Nanobody design against the nickel metallochaperone HypA

The starting design is a nanobody (VHH) directed at HypA from Chloroflexota, a protein that helps supply nickel to maturing hydrogenases. All structures and outcomes here are computed, and none comes from a binding experiment.

Target sequence: MLDGNAIAGILYDLFSVEMTLAPVECAACGSISAVGRLLAFVESPGYVIRCPDCQGIIMRLAVTPGEIYLDVRGASYLCIPRKDQA

Starting design: QVQLVESGGGLVQAGGSLRLSCAASGSTSSIGLVGWYRQAPGKQREVVATSDSKNDNVYADSVKGRFTISRDNDKNTVDLQMNNLKPEDTADYYCRAFQRGERRGMTSYWGQGTQVTVSS

Residues are numbered sequentially along each chain, not by an antibody scheme. The binder's Leu33 in CDR1, with Phe98 and Met106 in CDR3, covers target Pro23 and Ile32. Its framework Val47 and CDR2 Val58 rest against target Leu21. Also in CDR2, Lys54 forms a salt bridge with target Asp53, as does Asp56 with target Arg37. Each variant makes replacements in the best binder so far, called the reference, and is compared with it.

1. What happens on changing threonine 50 to isoleucine, lysine 54 to proline and glycine 105 to leucine? Prediction: The set is highly damaging, and no reliable complex emerges. Lys54 can no longer pair with target Asp53, and proline may distort CDR2, but the effects of the three replacements cannot be separated.

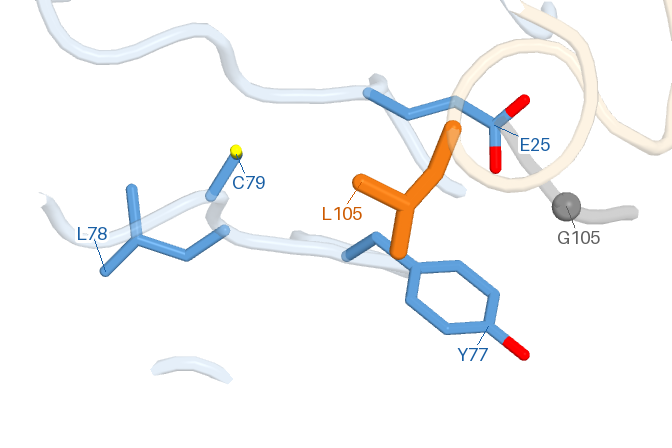
Glycine 105 to leucine, overlaid on the reference pose, with the old residue gray, the new one orange and target Glu25, Tyr77, Leu78 and Cys79 blue. In every panel, a dashed line is a polar contact in that particular model; a bond that most other predictions lack is treated as absent in the text.

2. How does the binder respond to valine 58 to serine and arginine 100 to glutamine? Prediction: The pair is tolerated, with no clear gain, so the reference stays. Ser58 only grazes target Leu21, Ala34 and Arg37, where valine sat snugly, and Gln100 keeps target Gly30 but loses Ile32. New contacts may compensate, including binder Phe98 against target Cys79 and a hydrogen bond from the Met106 backbone to target Glu25.

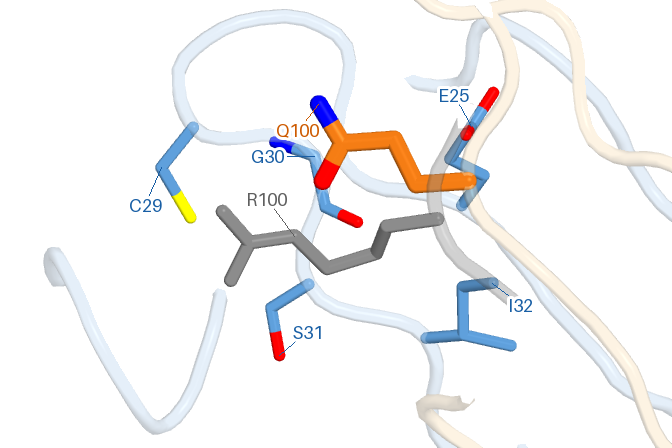
Arginine 100 to glutamine, near target Glu25, Gly30 and Ile32.

3. What about leucine 33 to glutamine with arginine 104 to glutamine? Prediction: This is a far poorer predicted binder, with no dependable placement. In the reference, Leu33 lies against target Pro23, Ile32 and Ser33, while Arg104 hydrogen-bonds to the backbone of target Ala27. A polar amide probably suits the largely nonpolar patch under position 33 less well than leucine.

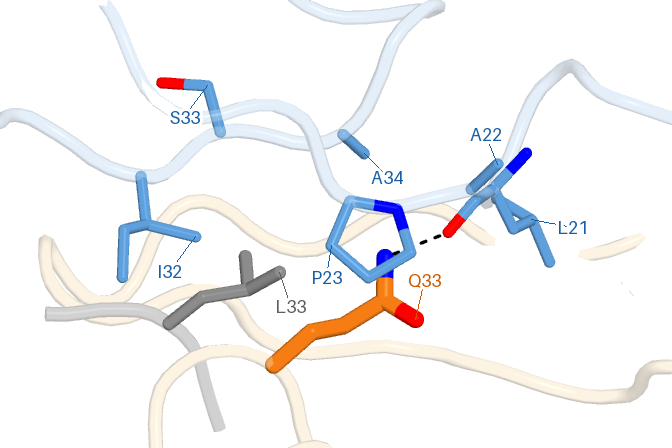
Leucine 33 to glutamine, beside target Pro23, Ile32 and Ser33.

4. What follows from leucine 33 to threonine and arginine 100 to methionine? Prediction: Modelled binding is much weaker, and the pose is again uncertain. Threonine is shorter and more polar than leucine, so it may leave target Pro23 and Ile32 poorly covered. Removing Arg100 from beside target Gly30 and Ile32 could contribute, though glutamine is accepted there in variant 2.

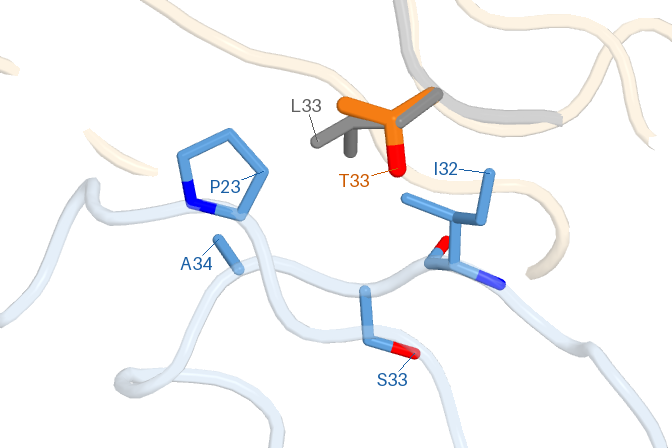
Leucine 33 to threonine, overlaid on the reference pose by target Pro23, Ile32 and Ser33.

5. How do glycine 32 to lysine and aspartate 56 to glutamate fare? Prediction: Together they are advantageous, and this variant becomes the reference. Lys32 reaches target Ile32, where glycine had no lasting contact, plausibly using the hydrocarbon part of its side chain. Glu56 still leans on target Arg37, but the salt bridge passes to binder Asp52. Binder Arg100 gains a salt bridge to target Glu25, while Arg104 releases target Ala27. Neither replacement can take the credit alone.

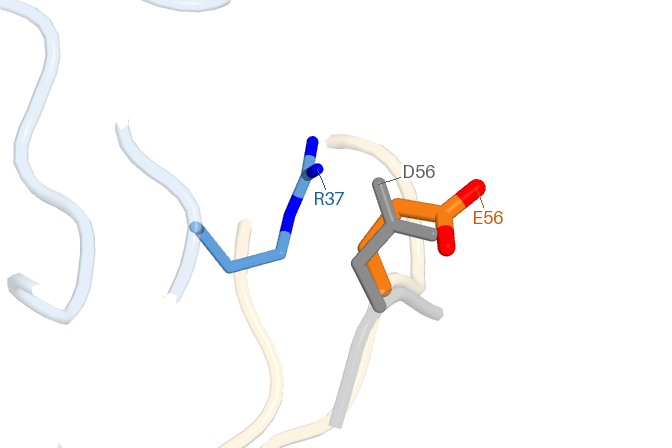
Aspartate 56 to glutamate, with target Arg37.

6. What is the effect of valine 58 to glutamine and methionine 106 to glutamine? Prediction: They are expected to weaken binding. Gln58 meets the same target residues as valine. Gln106, however, gives up methionine's hold on target Pro23, Ile32, Tyr77 and Cys79 and its backbone hydrogen bond to target Glu25. That loss is the likelier cause, even though binder Phe98 picks up target Tyr77 and Cys79.

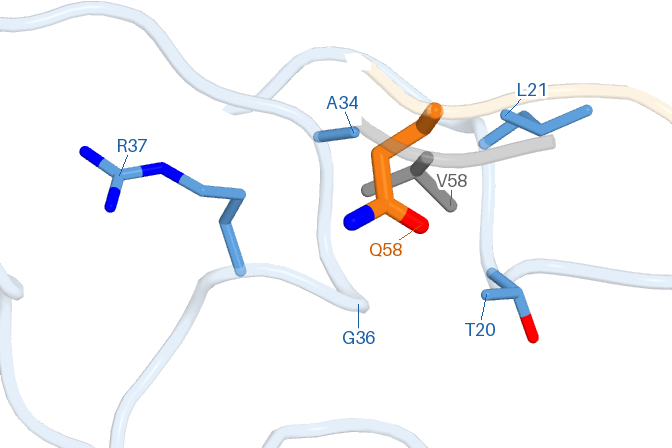
Valine 58 to glutamine, among target Leu21, Ala34 and Arg37.

7. What comes of glycine 105 to tyrosine and methionine 106 to phenylalanine? Prediction: The pair is very harmful. Tyr105 settles against target Tyr77 and forms a backbone hydrogen bond with it, but Phe106 lacks methionine's contacts with target Pro23 and Glu25. Rigid rings may fit this surface less well than a flexible chain, although the contacts hardly explain so large a drop.

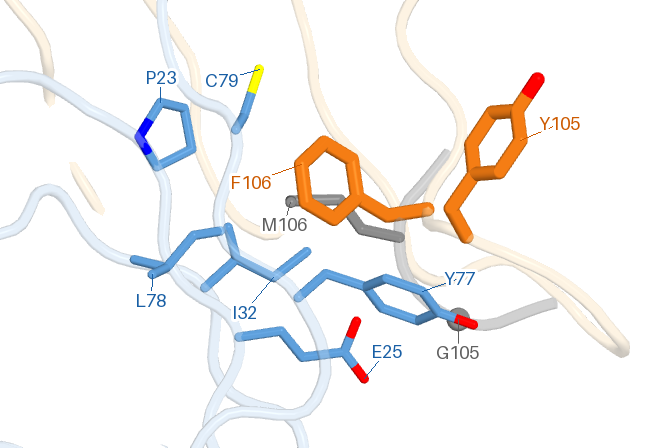
Methionine 106 to phenylalanine and glycine 105 to tyrosine, with target Pro23, Glu25, Ile32 and Tyr77.

8. What if the replacements are lysine 32 to arginine and lysine 54 to isoleucine? Prediction: Computed binding is far weaker, with no trustworthy pose. Lys32 had touched target Ile32, and Lys54 target Asp53. Isoleucine would put a nonpolar group beside that acid, and arginine's broad tip may fit differently from lysine's. Either could be responsible.

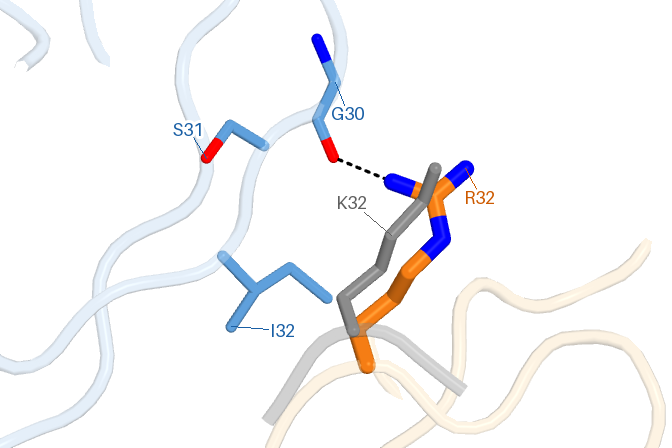
Lysine 32 to arginine, near target Gly30, Ser31 and Ile32.

9. How does the design take serine 53 to arginine, glutamine 99 to leucine and glutamate 102 to glycine? Prediction: It is a better predicted binder, and all three carry forward into the new reference. Arg53 and Leu99 have little or no contact with the target. The backbones of Gly102 and Gly105 now hydrogen-bond to target Tyr77, and that of Gly101 to target Glu25, replacing bonds from binder Arg104 and Met106. Glycine's flexibility may let CDR3 lie more comfortably here.

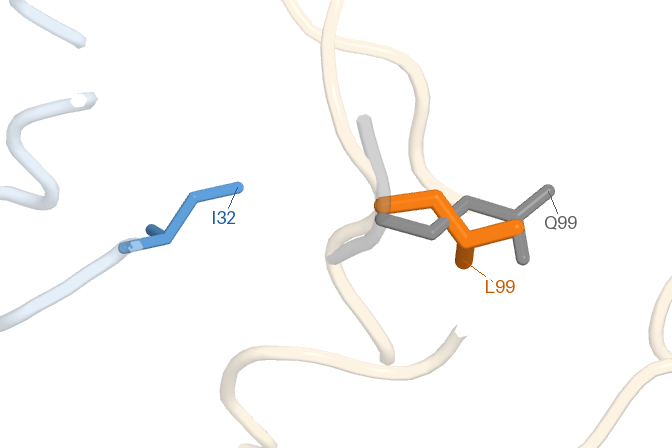
Glutamine 99 to leucine, with target Ile32.

10. What results from glutamate 56 to glutamine, arginine 100 to tryptophan and glycine 105 to serine? Prediction: The combination is severely damaging, and the binder cannot be placed with confidence. Tryptophan cannot reproduce the salt bridge from Arg100 to target Glu25, and Gln56 removes a negative charge beside target Arg37. Lost charge pairing and added bulk are both plausible causes.

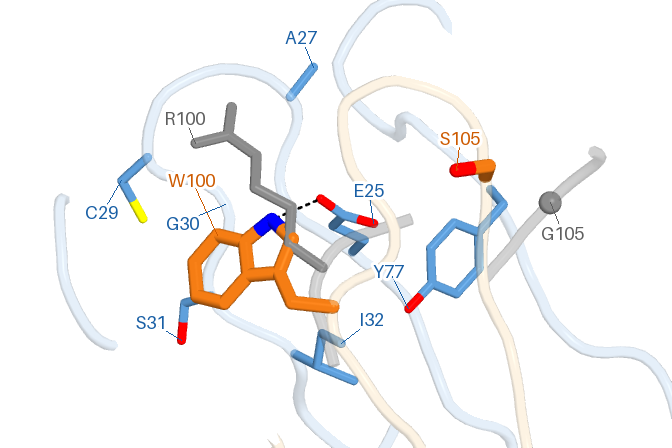
Arginine 100 to tryptophan and glycine 105 to serine, near target Glu25, Gly30 and Tyr77.

11. What about arginine 104 to leucine with glycine 105 to serine? Prediction: These are harmless but bring no clear benefit, and the reference is unchanged. Ser105 keeps the backbone hydrogen bond to target Tyr77, and the backbones of binder Arg103 and Leu104 join in. Serine alone is therefore unlikely to explain variant 10, and extra hydrogen bonds need not improve a design.

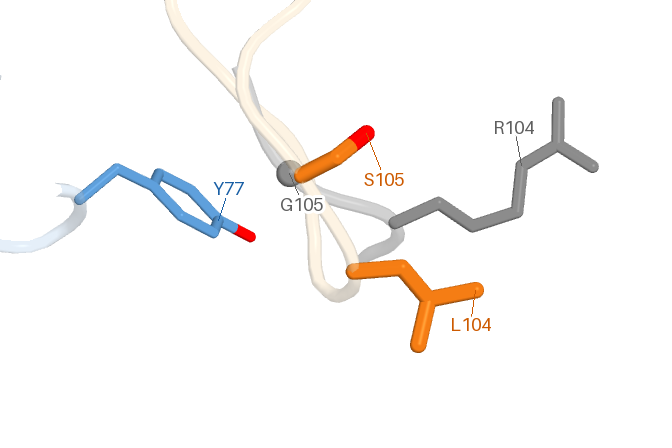
Glycine 105 to serine and arginine 104 to leucine, beside target Tyr77.

12. How do leucine 33 to aspartate and glycine 105 to threonine fare? Prediction: They are expected to weaken binding sharply, and no convincing complex forms. Burying a carboxylate against target Pro23 and Ile32 should be costly, in line with the other polar replacements of Leu33. Branched Thr105 might also disturb the loop at target Tyr77.

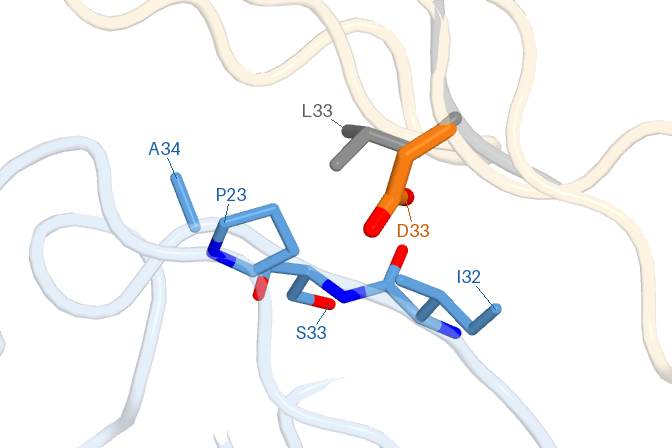
Leucine 33 to aspartate, overlaid on the reference pose near target Pro23, Ile32 and Ser33.

13. What is the effect of lysine 32 to glycine and glutamate 56 to asparagine? Prediction: This variant is a poorer predicted binder. Gly32 has no side chain to reach target Ile32. Asn56 hydrogen-bonds to target Arg37, but binder Asp52 loses its salt bridge there, and Gly102 its bond to target Tyr77. The new neutral contact apparently does not cover these losses.

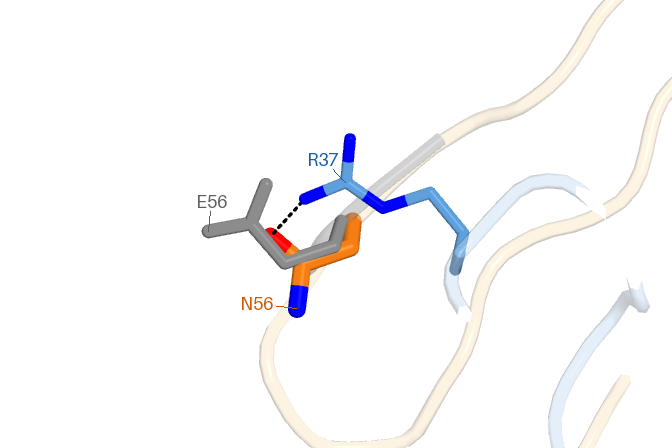
Glutamate 56 to asparagine, with target Arg37.

14. What follows from threonine 50 to serine, arginine 100 to glutamine and glycine 102 to valine? Prediction: Modelled binding is weaker. Ser50, like threonine, only brushes the target, while Gln100 trades the salt bridge to target Glu25 for a hydrogen bond. Binder positions 101, 102 and 105 lose their backbone bonds to target Glu25 or Tyr77, suggesting that valine hinders a loop shape that glycine allows.

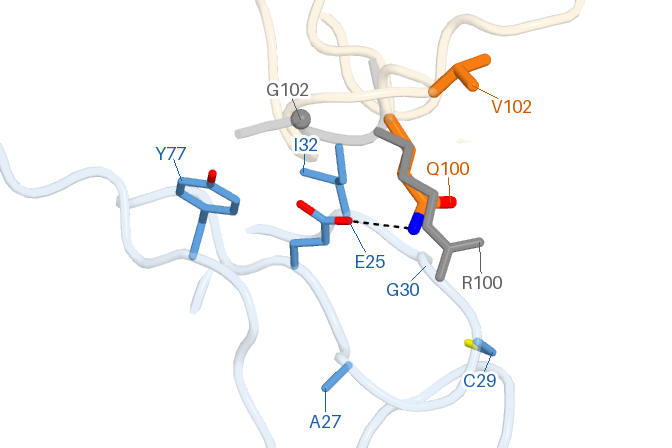
Arginine 100 to glutamine and glycine 102 to valine, near target Glu25, Gly30 and Tyr77.

15. What happens with lysine 32 to glycine and arginine 104 to glycine? Prediction: The pair is harmful. As in variant 13, position 32 lets go of target Ile32, and Gly102 of target Tyr77. Since Arg104 makes only a glancing contact, the shared loss of Lys32 is the likelier cause, though Gly104 could also loosen the loop.

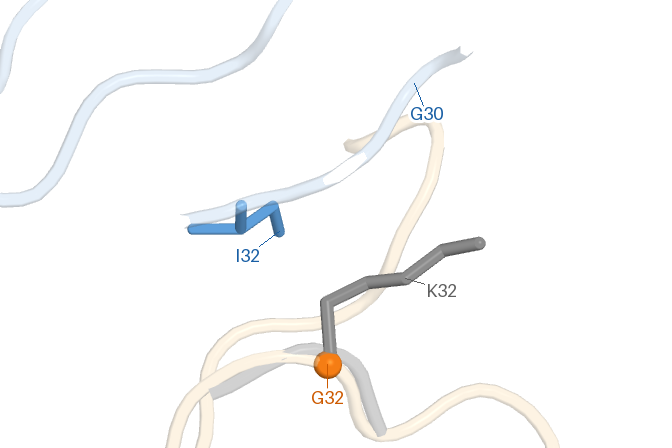
Lysine 32 to glycine, beside target Gly30 and Ile32.

16. What comes of arginine 103 to histidine and threonine 107 to isoleucine? Prediction: They are expected to strengthen binding, and the variant becomes the reference. His103 makes a backbone hydrogen bond to target Tyr77, which arginine only skimmed, while Ile107 has no persistent target contact. A similar bond accompanies no gain in variant 11, so the contacts explain this result only in part.

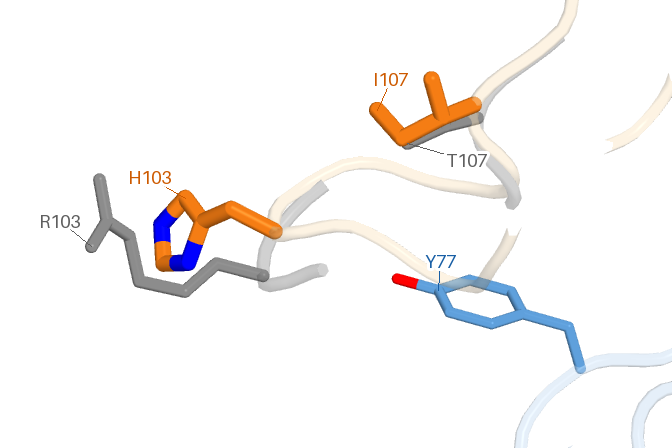
Arginine 103 to histidine and threonine 107 to isoleucine, with target Tyr77.

17. How does the binder respond to tyrosine 59 to valine and glycine 102 to isoleucine? Prediction: These replacements are damaging. Position 59 stays at the fringe of target Leu21, but Ile102 loses the backbone bond to target Tyr77, and Gly101 its bond to target Glu25. Binder Asp52 and Lys54 also lose links to target Arg37 and Pro52, although Arg100 gains a salt bridge to target Glu25. As in variant 14, a branched side chain at 102 seems to upset the loop.

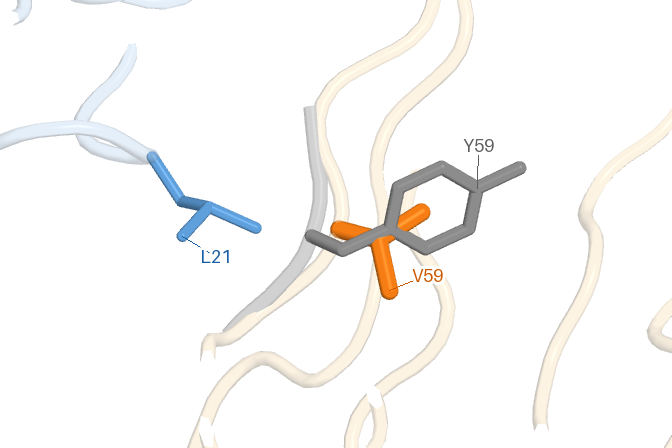
Tyrosine 59 to valine, near target Leu21.

The best design overall is variant 16, a far better predicted binder than the start, with a confidently modelled interface. It combines the replacements of variants 5, 9 and 16, giving it Lys32, Arg53, Glu56, Leu99, Gly102, His103 and Ile107.

Final design: QVQLVESGGGLVQAGGSLRLSCAASGSTSSIKLVGWYRQAPGKQREVVATSDRKNENVYADSVKGRFTISRDNDKNTVDLQMNNLKPEDTADYYCRAFLRGGHRGMISYWGQGTQVTVSS

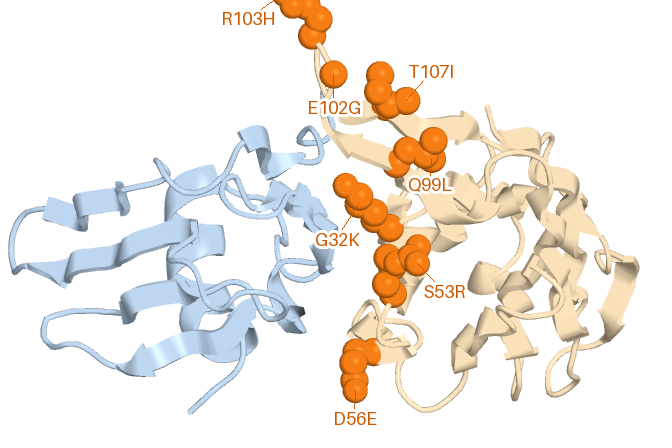
The whole final complex, with the target pale blue, the binder pale orange and side chains that differ from the start as orange spheres.

The predictions favor a binder that gives target Pro23 and Ile32 a nonpolar cover: leucine at 33, phenylalanine at 98 and flexible methionine at 106, with lysine at 32 along the edge. In CDR3 they favor glycine at 102 and a small residue at 105, in a loop that offers its backbone to target Glu25 and Tyr77. Around this core, binder Val47 and Val58 meet target Leu21, acidic Asp52 and Glu56 flank target Arg37, and Lys54 pairs with target Asp53. Binder positions 58, 100 and 104 allow some variation.

Because every variant combines replacements, these preferences are inferences. With that caution, the predictions argue against polar or charged residues at binder position 33, glutamine at 106, paired aromatic rings at 105 and 106, branched side chains at 102, and giving up the lysine at either 32 or 54.